The target is a glutathione S-transferase from Rhynchospora.

Target sequence: MLQEAREAFKTLEQALGSKNFFGGDQIGYLDLAIGWYAFWIPIYEEIESVSIVDNKNAPLLKAWFAKILDVDMIKTSLPPRDKVYEFSKHLQAHWRNASPLK

Starting binder sequence: SSLLEYLIEIFKYQHYYWYSVFEKAKDYFKNPEELKKAFKELYEIMKEEYKEAIREIPIPDKEEREKAIKMLENIENAPKDIVEELKKEIEKLQ

In silico complex, binder last:
């Protein structure tokens, strides 16, 4: 799962290349669609203490995370970071402590 | 069930995000019907991913898992006011 995610983001890194956005100089459909993960992946990485998108694997995509989160239509569509962090933290803790029924 | 509640809340935030960027992006795209179709397809993919996540949650009650999956299946068919309620809650927090 974690390795598969790293490979998927490496593929996105190659598709982005040296462009400012996946749409080129302006945001395109792909930027809108995956903009959620620019917000969420760093939260997941913080909670789990893992690295999925980093400067070794995907430096251009990492830079894109910062750029896309600063775009007004993206920024104003995102929920409060603190609320998503707390919900995600509870999910991860609950999952680790739960037992199978059988 | 608090695990299911947290997952549903994240799903609602993600759903609102795509609804919100779709509405705002209409001014940037020459063909808004293609954009709308693309977000509908993305929403179906997201819904299936959340249903799989619910199936993988190690909760004691299979009946509660099935109720949550049915709720996700119906949320796109829920009254339009669910989306508007989420929009108001997010605006209130900002």
């Amino acid at each position: 799962m974690l390795q598969e995610a790293r490979e998927a983001f490496k593929t996105l890194e190659q598709a982005l290349g040296s462009k400012n956005f996946f749409g080129g100089d302006q945001i395109g459909y792909l930027d809108l669609a995956i903009g959620w993960y620019a917000f969420w992946i760093p939260i997941y990485e913080e909670i789990e203490s893992v690295s999925i998108v980093d400067n070794k694997n995907a430096p251009l995509l990492k830079a894109w995370f910062a750029k896309i989160l600063d775009v007004d239509m993206i920024k104003t569509s995102l929920p409060p970071r603190d609320k998503v962090y707390e919900f995600s933290k509870h999910l991860q803790a609950h999952w680790r402590n739960a037992s199978p029924l059988k | 069930s608090s695990l299911l509640e947290y997952l549903i809340e994240i799903f609602k935030y993600q759903h609102y995000y795509w609804y919100s960027v779709f509405e705002k992006a209409k001014d940037y795209f020459k063909n808004p019907e293609e954009l709308k179709k693309a977000f509908k397809e993305l929403y179906e993919i997201m819904k299936e991913e959340y249903k799989e996540a619910i199936r993988e949650i190690p909760i004691p009650d299979k009946e509660e898992r099935e109720k949550a999956i049915k709720m996700l299946e119906n949320i796109e068919n829920a009254p339009k006011d669910i989306v508007e309620e989420l929009k108001k809650e997010i605006e209130k927090l900002q």

All structures and binding outcomes described here come from prediction, and none has been measured.

## Round 1

The starting binder is the first template, and it receives Glu56Pro and Asp61Ser. Glu56, in helix 2, only grazes target Trp95, while the loop residue Asp61 has no stable contact. The result is a large predicted loss, with no reliable binding pose. The contacts do not explain this, although proline may distort the helix.

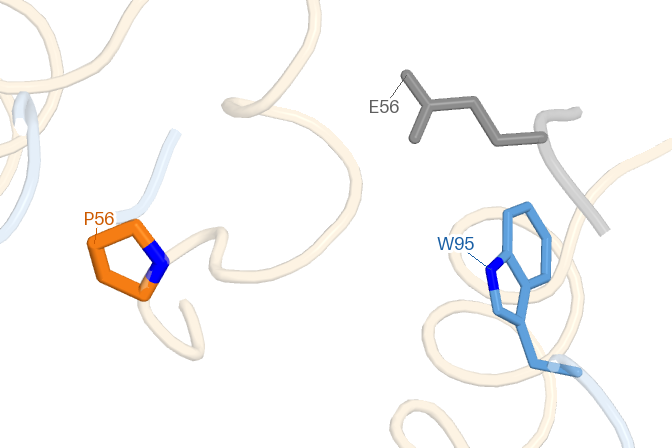
Glu56Pro near target Trp95, overlaid on the earlier pose, with the old side chain gray, the new one orange and target residues blue. Only one of the repeated predictions is pictured each time, with dashes for its possible hydrogen bonds; a bond that most other predictions lack is treated as absent in the text.

## Round 2

Gln14Phe and Val21Ser both alter helix 1. Gln14 lies against target Trp36 and hydrogen-bonds to Tyr37; Val21 touches target Leu32 and Ile74. Predicted affinity falls sharply, and the binder cannot be placed with confidence. Phenylalanine cannot keep the hydrogen bond and serine puts a hydroxyl against a hydrophobic patch, so either may contribute.

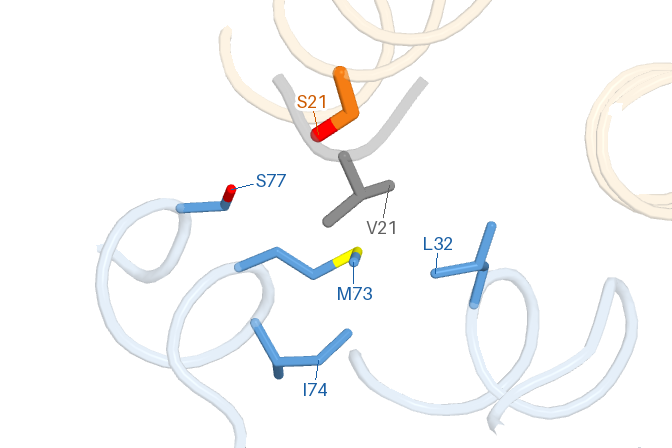
Val21Ser, overlaid on the earlier pose, with target Leu32, Met73, Ile74 and Ser77.

## Round 3

Tyr17Trp is paired with Lys24Ala. Tyr17 sits among target Gly35, Trp36, Ile74, Ser77 and Leu78 and hydrogen-bonds to the Leu32 backbone. Lys24 contacts target Met73 and bonds to Ser77. The pair is computed to be strongly unfavorable, leaving no dependable pose. Tryptophan may be too bulky for this site, and alanine is too short to replace lysine's contacts.

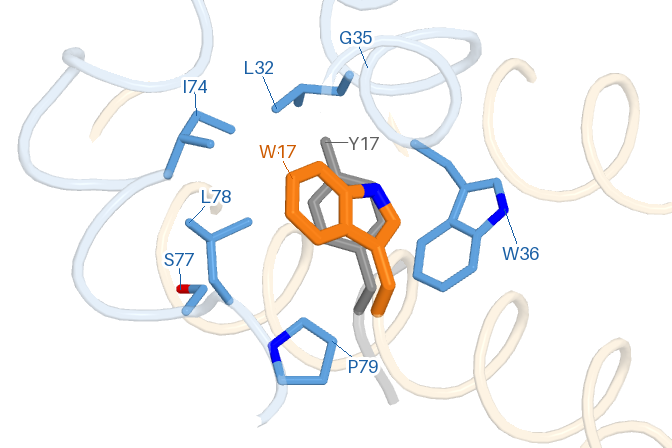
Tyr17Trp among target Leu32, Trp36, Ile74, Ser77 and Leu78.

## Round 4

The changes are Ile10Tyr and Gln14Arg. Ile10 rests on target Phe87 and Ser88, and Gln14 engages target Trp36 and Tyr37. A large predicted gain makes this variant the template. Tyr10 reaches target Trp36, Trp40 and Leu91 and hydrogen-bonds to Trp40, while Arg14 preserves glutamine's contacts. A ring with a polar tip plausibly suits these tryptophans, though neither change is tested alone.

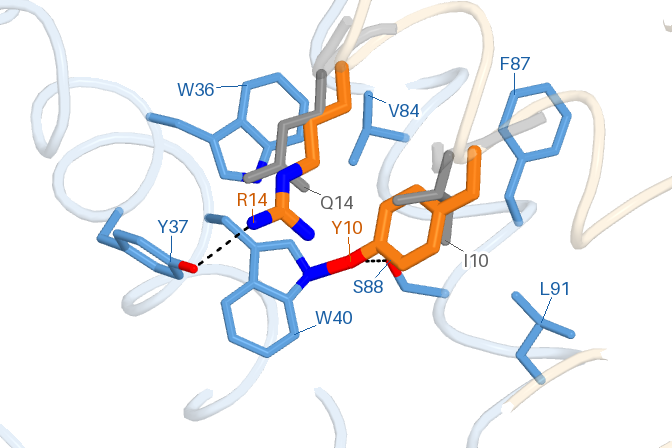
Ile10Tyr and Gln14Arg with target Trp36, Tyr37, Trp40, Phe87 and Leu91.

## Round 5

Leu42Val shortens a helix 2 side chain that touches target Ala33. Predicted affinity rises, and the change is carried forward. Val42 still meets Ala33, and binder Trp18 now lies against target Leu32, Ala33 and Trp36. The smaller residue may let helix 1 settle differently, although binder Arg14 and Tyr17 each lose a hydrogen bond and Tyr10 loses its packing against target Trp40.

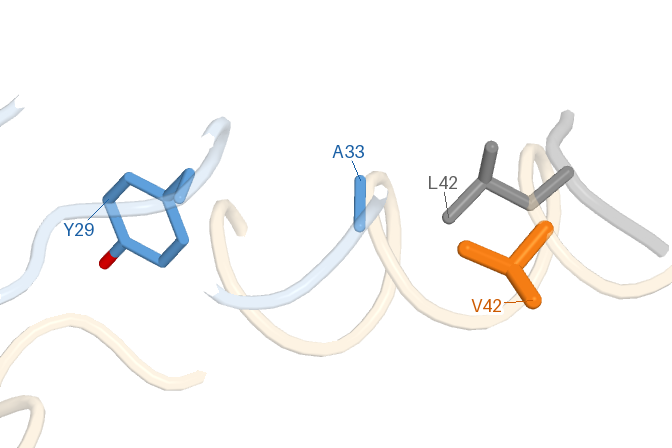
Leu42Val beside target Tyr29 and Ala33.

## Round 6

This round combines Leu3Pro, Tyr13Glu and Trp18Gln. On the target, Leu3 touches Leu91 and His94; Tyr13 touches Pro79, Lys83 and Phe87; and Trp18 covers Leu32, Ala33 and Trp36. Together they give a predicted gain and form the new template.

Pro3 retains only target His94. Glu13 keeps tyrosine's partners and adds a salt bridge to target Lys83, Gln18 hydrogen-bonds to the target's Leu32 backbone, and binder Tyr10 gains a bond to target Trp36. Better polar pairing may be responsible, but the three contributions cannot be separated.

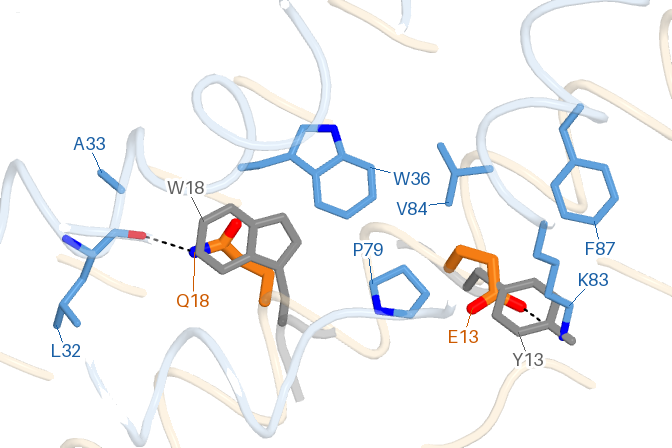
Tyr13Glu and Trp18Gln with target Leu32, Trp36, Pro79, Lys83 and Phe87.

## Round 7

Phe22Trp enlarges a helix 1 ring that rests on target Leu32. The change is computed to be unfavorable. Trp22 still reaches Leu32, but binder Ala25 loses that contact and binder Phe29 loses target Ile27. The larger ring probably disturbs the fit of its neighbors.

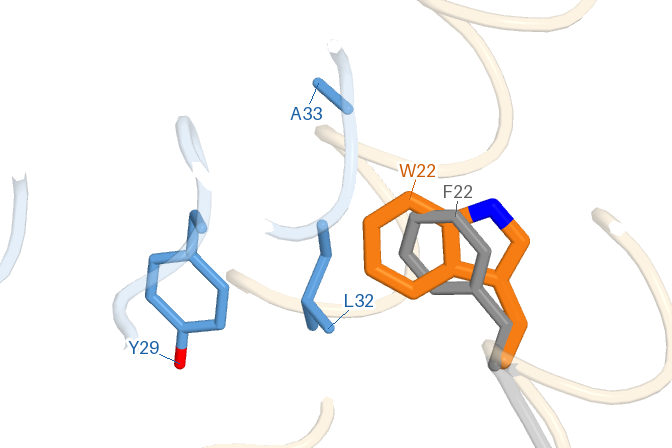
Phe22Trp near target Tyr29, Leu32 and Ala33.

## Round 8

Tyr17Phe removes the hydroxyl from a ring surrounded by target Trp36, Ile74, Ser77 and Leu78. Predicted affinity is essentially unchanged, and the template keeps tyrosine. Phe17 holds the same contacts and adds target Gly35, suggesting that the ring does the work here.

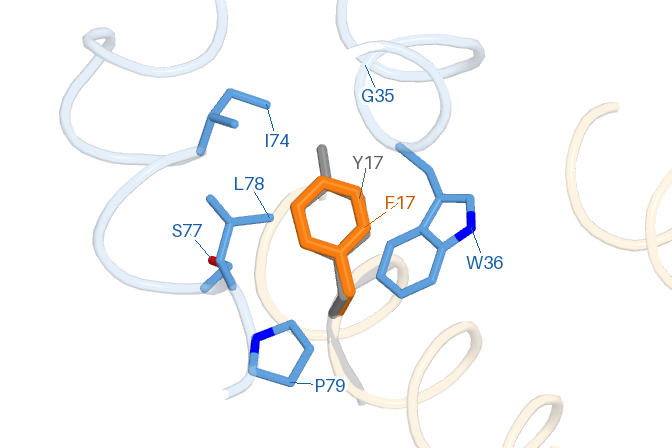
Tyr17Phe among target Gly35, Trp36, Ile74, Ser77 and Leu78.

## Round 9

Leu7Lys, Ser20Thr and Lys24Gln are made together. Leu7 touches target Leu91, Ser20 hydrogen-bonds to target Ser77, and Lys24 lies on target Met73 while bonding to Thr76 and Ser77. The outcome is a predicted loss. Lys7 still meets Leu91, but Thr20 lacks the Ser77 bond, Gln24 lacks the bond to Thr76's backbone, and binder Ala25 leaves target Leu32. A thinner hydrogen-bond network is one likely cause.

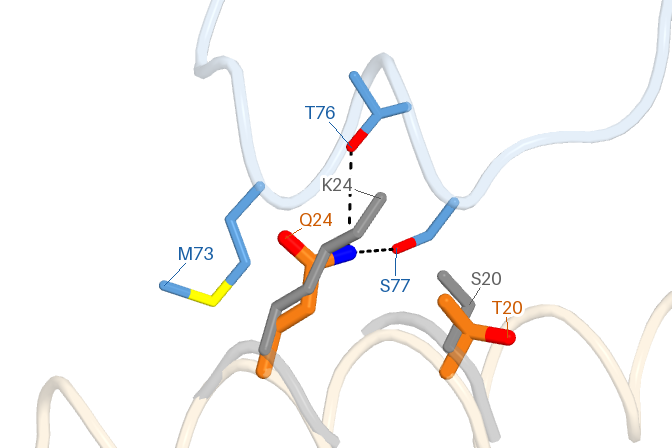
Lys24Gln and Ser20Thr facing target Met73, Thr76 and Ser77.

## Round 10

Lys24Arg accompanies Ala25Gly. Lys24 engages target Met73, Thr76 and Ser77, and Ala25 touches target Leu32. Predicted affinity falls steeply. The binder adopts another pose, in which both new residues merely brush the region around target Tyr29. Glycine may weaken helix 1, or arginine may fit lysine's site poorly.

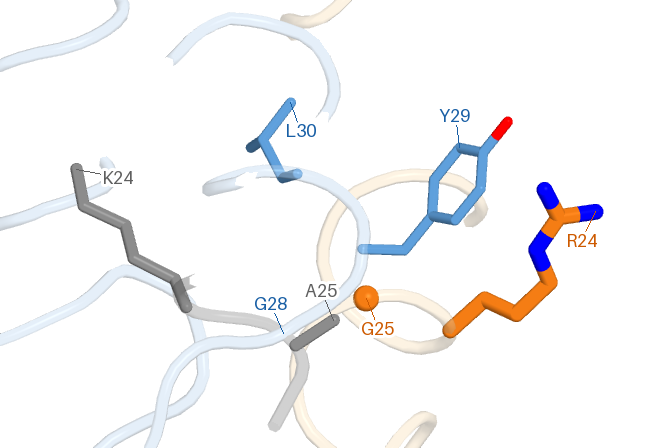
Lys24Arg and Ala25Gly, with the old binder overlaid on the new pose, near target Gly28, Tyr29 and Leu30.

## Round 11

Arg14Met replaces a residue that lies along target Trp36 and hydrogen-bonds to Tyr37. The change is computed to be neutral and is not adopted. Met14 keeps the Trp36 contact without the bond, so a flexible chain against that ring appears sufficient.

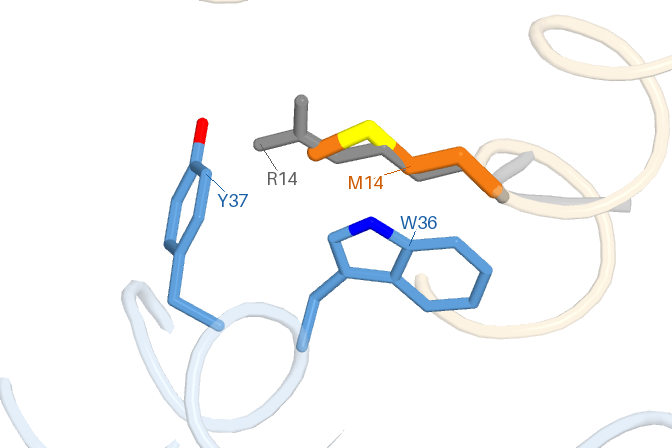
Arg14Met beside target Trp36 and Tyr37.

## Round 12

Arg14Phe, Tyr17Leu and Ser20Ile alter the middle of helix 1. On the target, Arg14 contacts Trp36 and Tyr37, Tyr17 fills the site between Trp36 and Leu78, and Ser20 bonds to Ser77. A large predicted loss follows, without a credible pose. The missing ring at 17 or hydroxyl at 20 may matter. Phe14, also present in round 2, is another suspect.

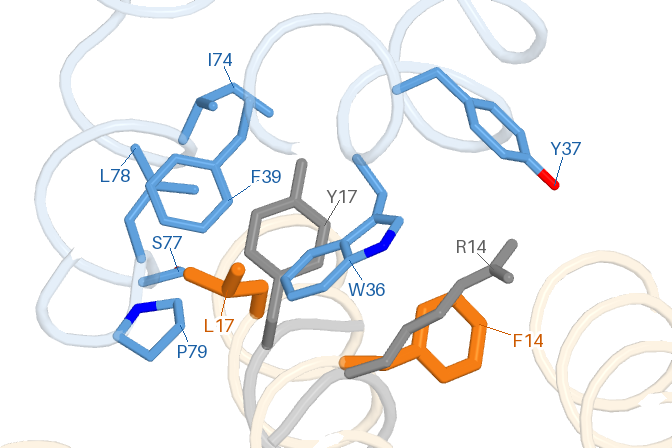
Tyr17Leu and Arg14Phe, overlaid on the earlier pose, with target Trp36, Tyr37, Ile74 and Leu78.

## Round 13

The changes are Leu7Val, Glu13Gln and Phe29Ile. Leu7 touches target Leu91, Glu13 pairs with target Lys83, and Phe29, in a loop, spans target Ile27, Gly28, Tyr29 and Leu32. Predicted affinity falls. Val7 keeps its contact, but Gln13 loses the salt bridge and target Phe87, and Ile29 reaches only target Tyr29. Both the lost charge and the reduced coverage could contribute.

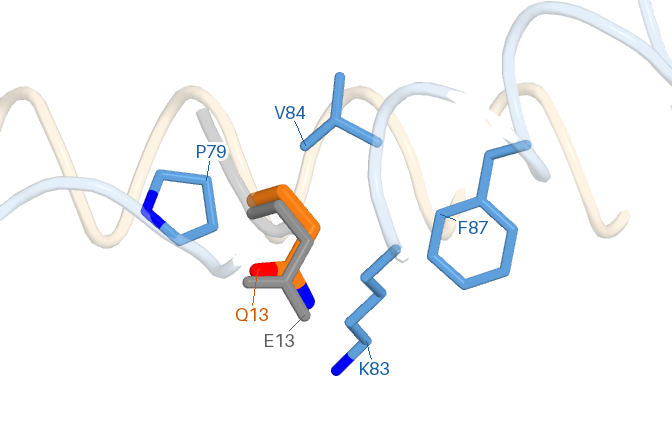
Glu13Gln with target Pro79, Lys83, Val84 and Phe87.

## Round 14

Asn31Val alters a loop residue that lightly touches target Tyr29. This is computed to be unfavorable. Val31 has no stable contact, and binder Ala25 loses target Leu32. The effect may be indirect, since asparagine often supports loop shapes that valine disfavors.

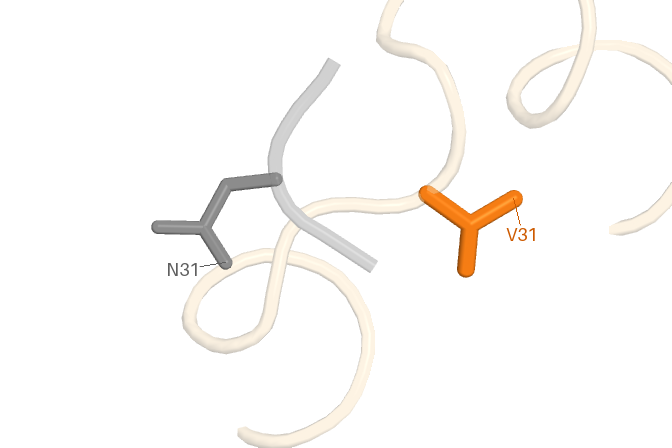
Asn31Val, with the old binder overlaid on the new pose and no target residue close enough to draw.

## Round 15

Val21Ile is combined with Tyr28Gly. Val21 contacts target Leu32 and Ile74, and Tyr28 contacts target Ile27 and Met73. The predicted loss is large. In a different pose, Ile21 meets target Leu30 and Gly28 of the binder hardly reaches the target. Removing the ring may release the end of helix 1, although crowding by isoleucine is also possible.

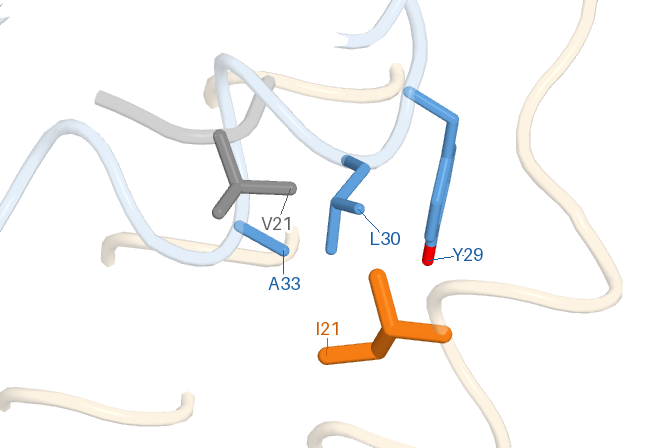
Val21Ile, with the old binder overlaid on the new pose, near target Tyr29, Leu30 and Ala33.

## Round 16

Glu13Gln is paired with Phe22Tyr. Glu13 touches target Pro79 and Phe87 and pairs with Lys83, while Phe22 rests on target Leu32. Predicted affinity falls. Gln13 loses the salt bridge and Pro79, and neither Tyr22 nor binder Ala25 holds Leu32. The neutral amide and the added hydroxyl are both plausible causes.

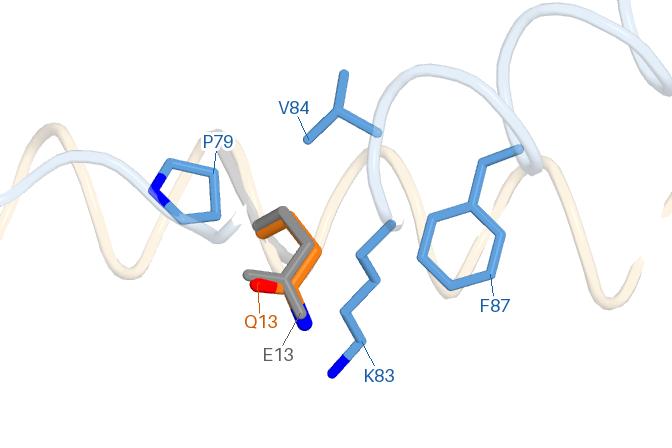
Glu13Gln facing target Pro79, Lys83, Val84 and Phe87.

## What the predictions favor

The best design is the round 6 template, carrying Leu3Pro, Ile10Tyr, Tyr13Glu, Gln14Arg, Trp18Gln and Leu42Val. It has a confidently modeled interface and a large predicted gain over the start.

Final binder sequence: SSPLEYLIEYFKERHYYQYSVFEKAKDYFKNPEELKKAFKEVYEIMKEEYKEAIREIPIPDKEEREKAIKMLENIENAPKDIVEELKKEIEKLQ

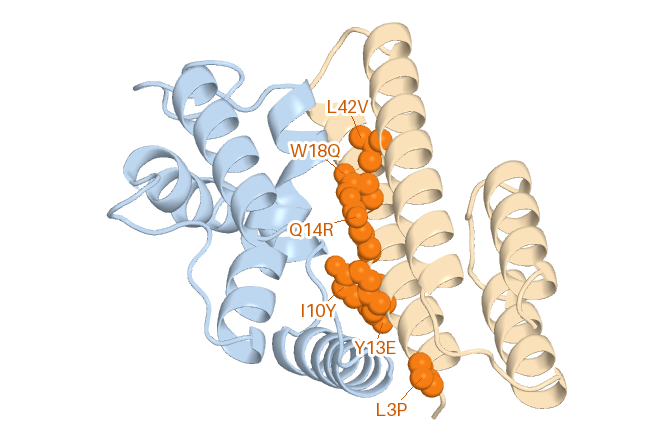
The final complex, with the target pale blue, the binder pale orange and side chains that differ from the start as orange spheres.

Binder helix 1 carries most of the interface. The predictions favor tyrosine at 10 against target Trp36 and Trp40, an acid at 13 opposite target Lys83, and Ser20 and Lys24 at the target's Thr76–Ser77 patch, although these preferences rest on combined changes. Single changes support either tyrosine or phenylalanine at 17, either arginine or methionine at 14, and valine over leucine at 42.

Around target Leu32, the predictions favor keeping the close hydrophobic fit of binder Val21, Phe22, Ala25 and Phe29, with Tyr28 nearby. They argue against tryptophan at 22 and valine at 31. Less certainly, because other changes accompany them, they also disfavor phenylalanine at 14, tryptophan or leucine at 17, glycine at 25 or 28, and proline at 56.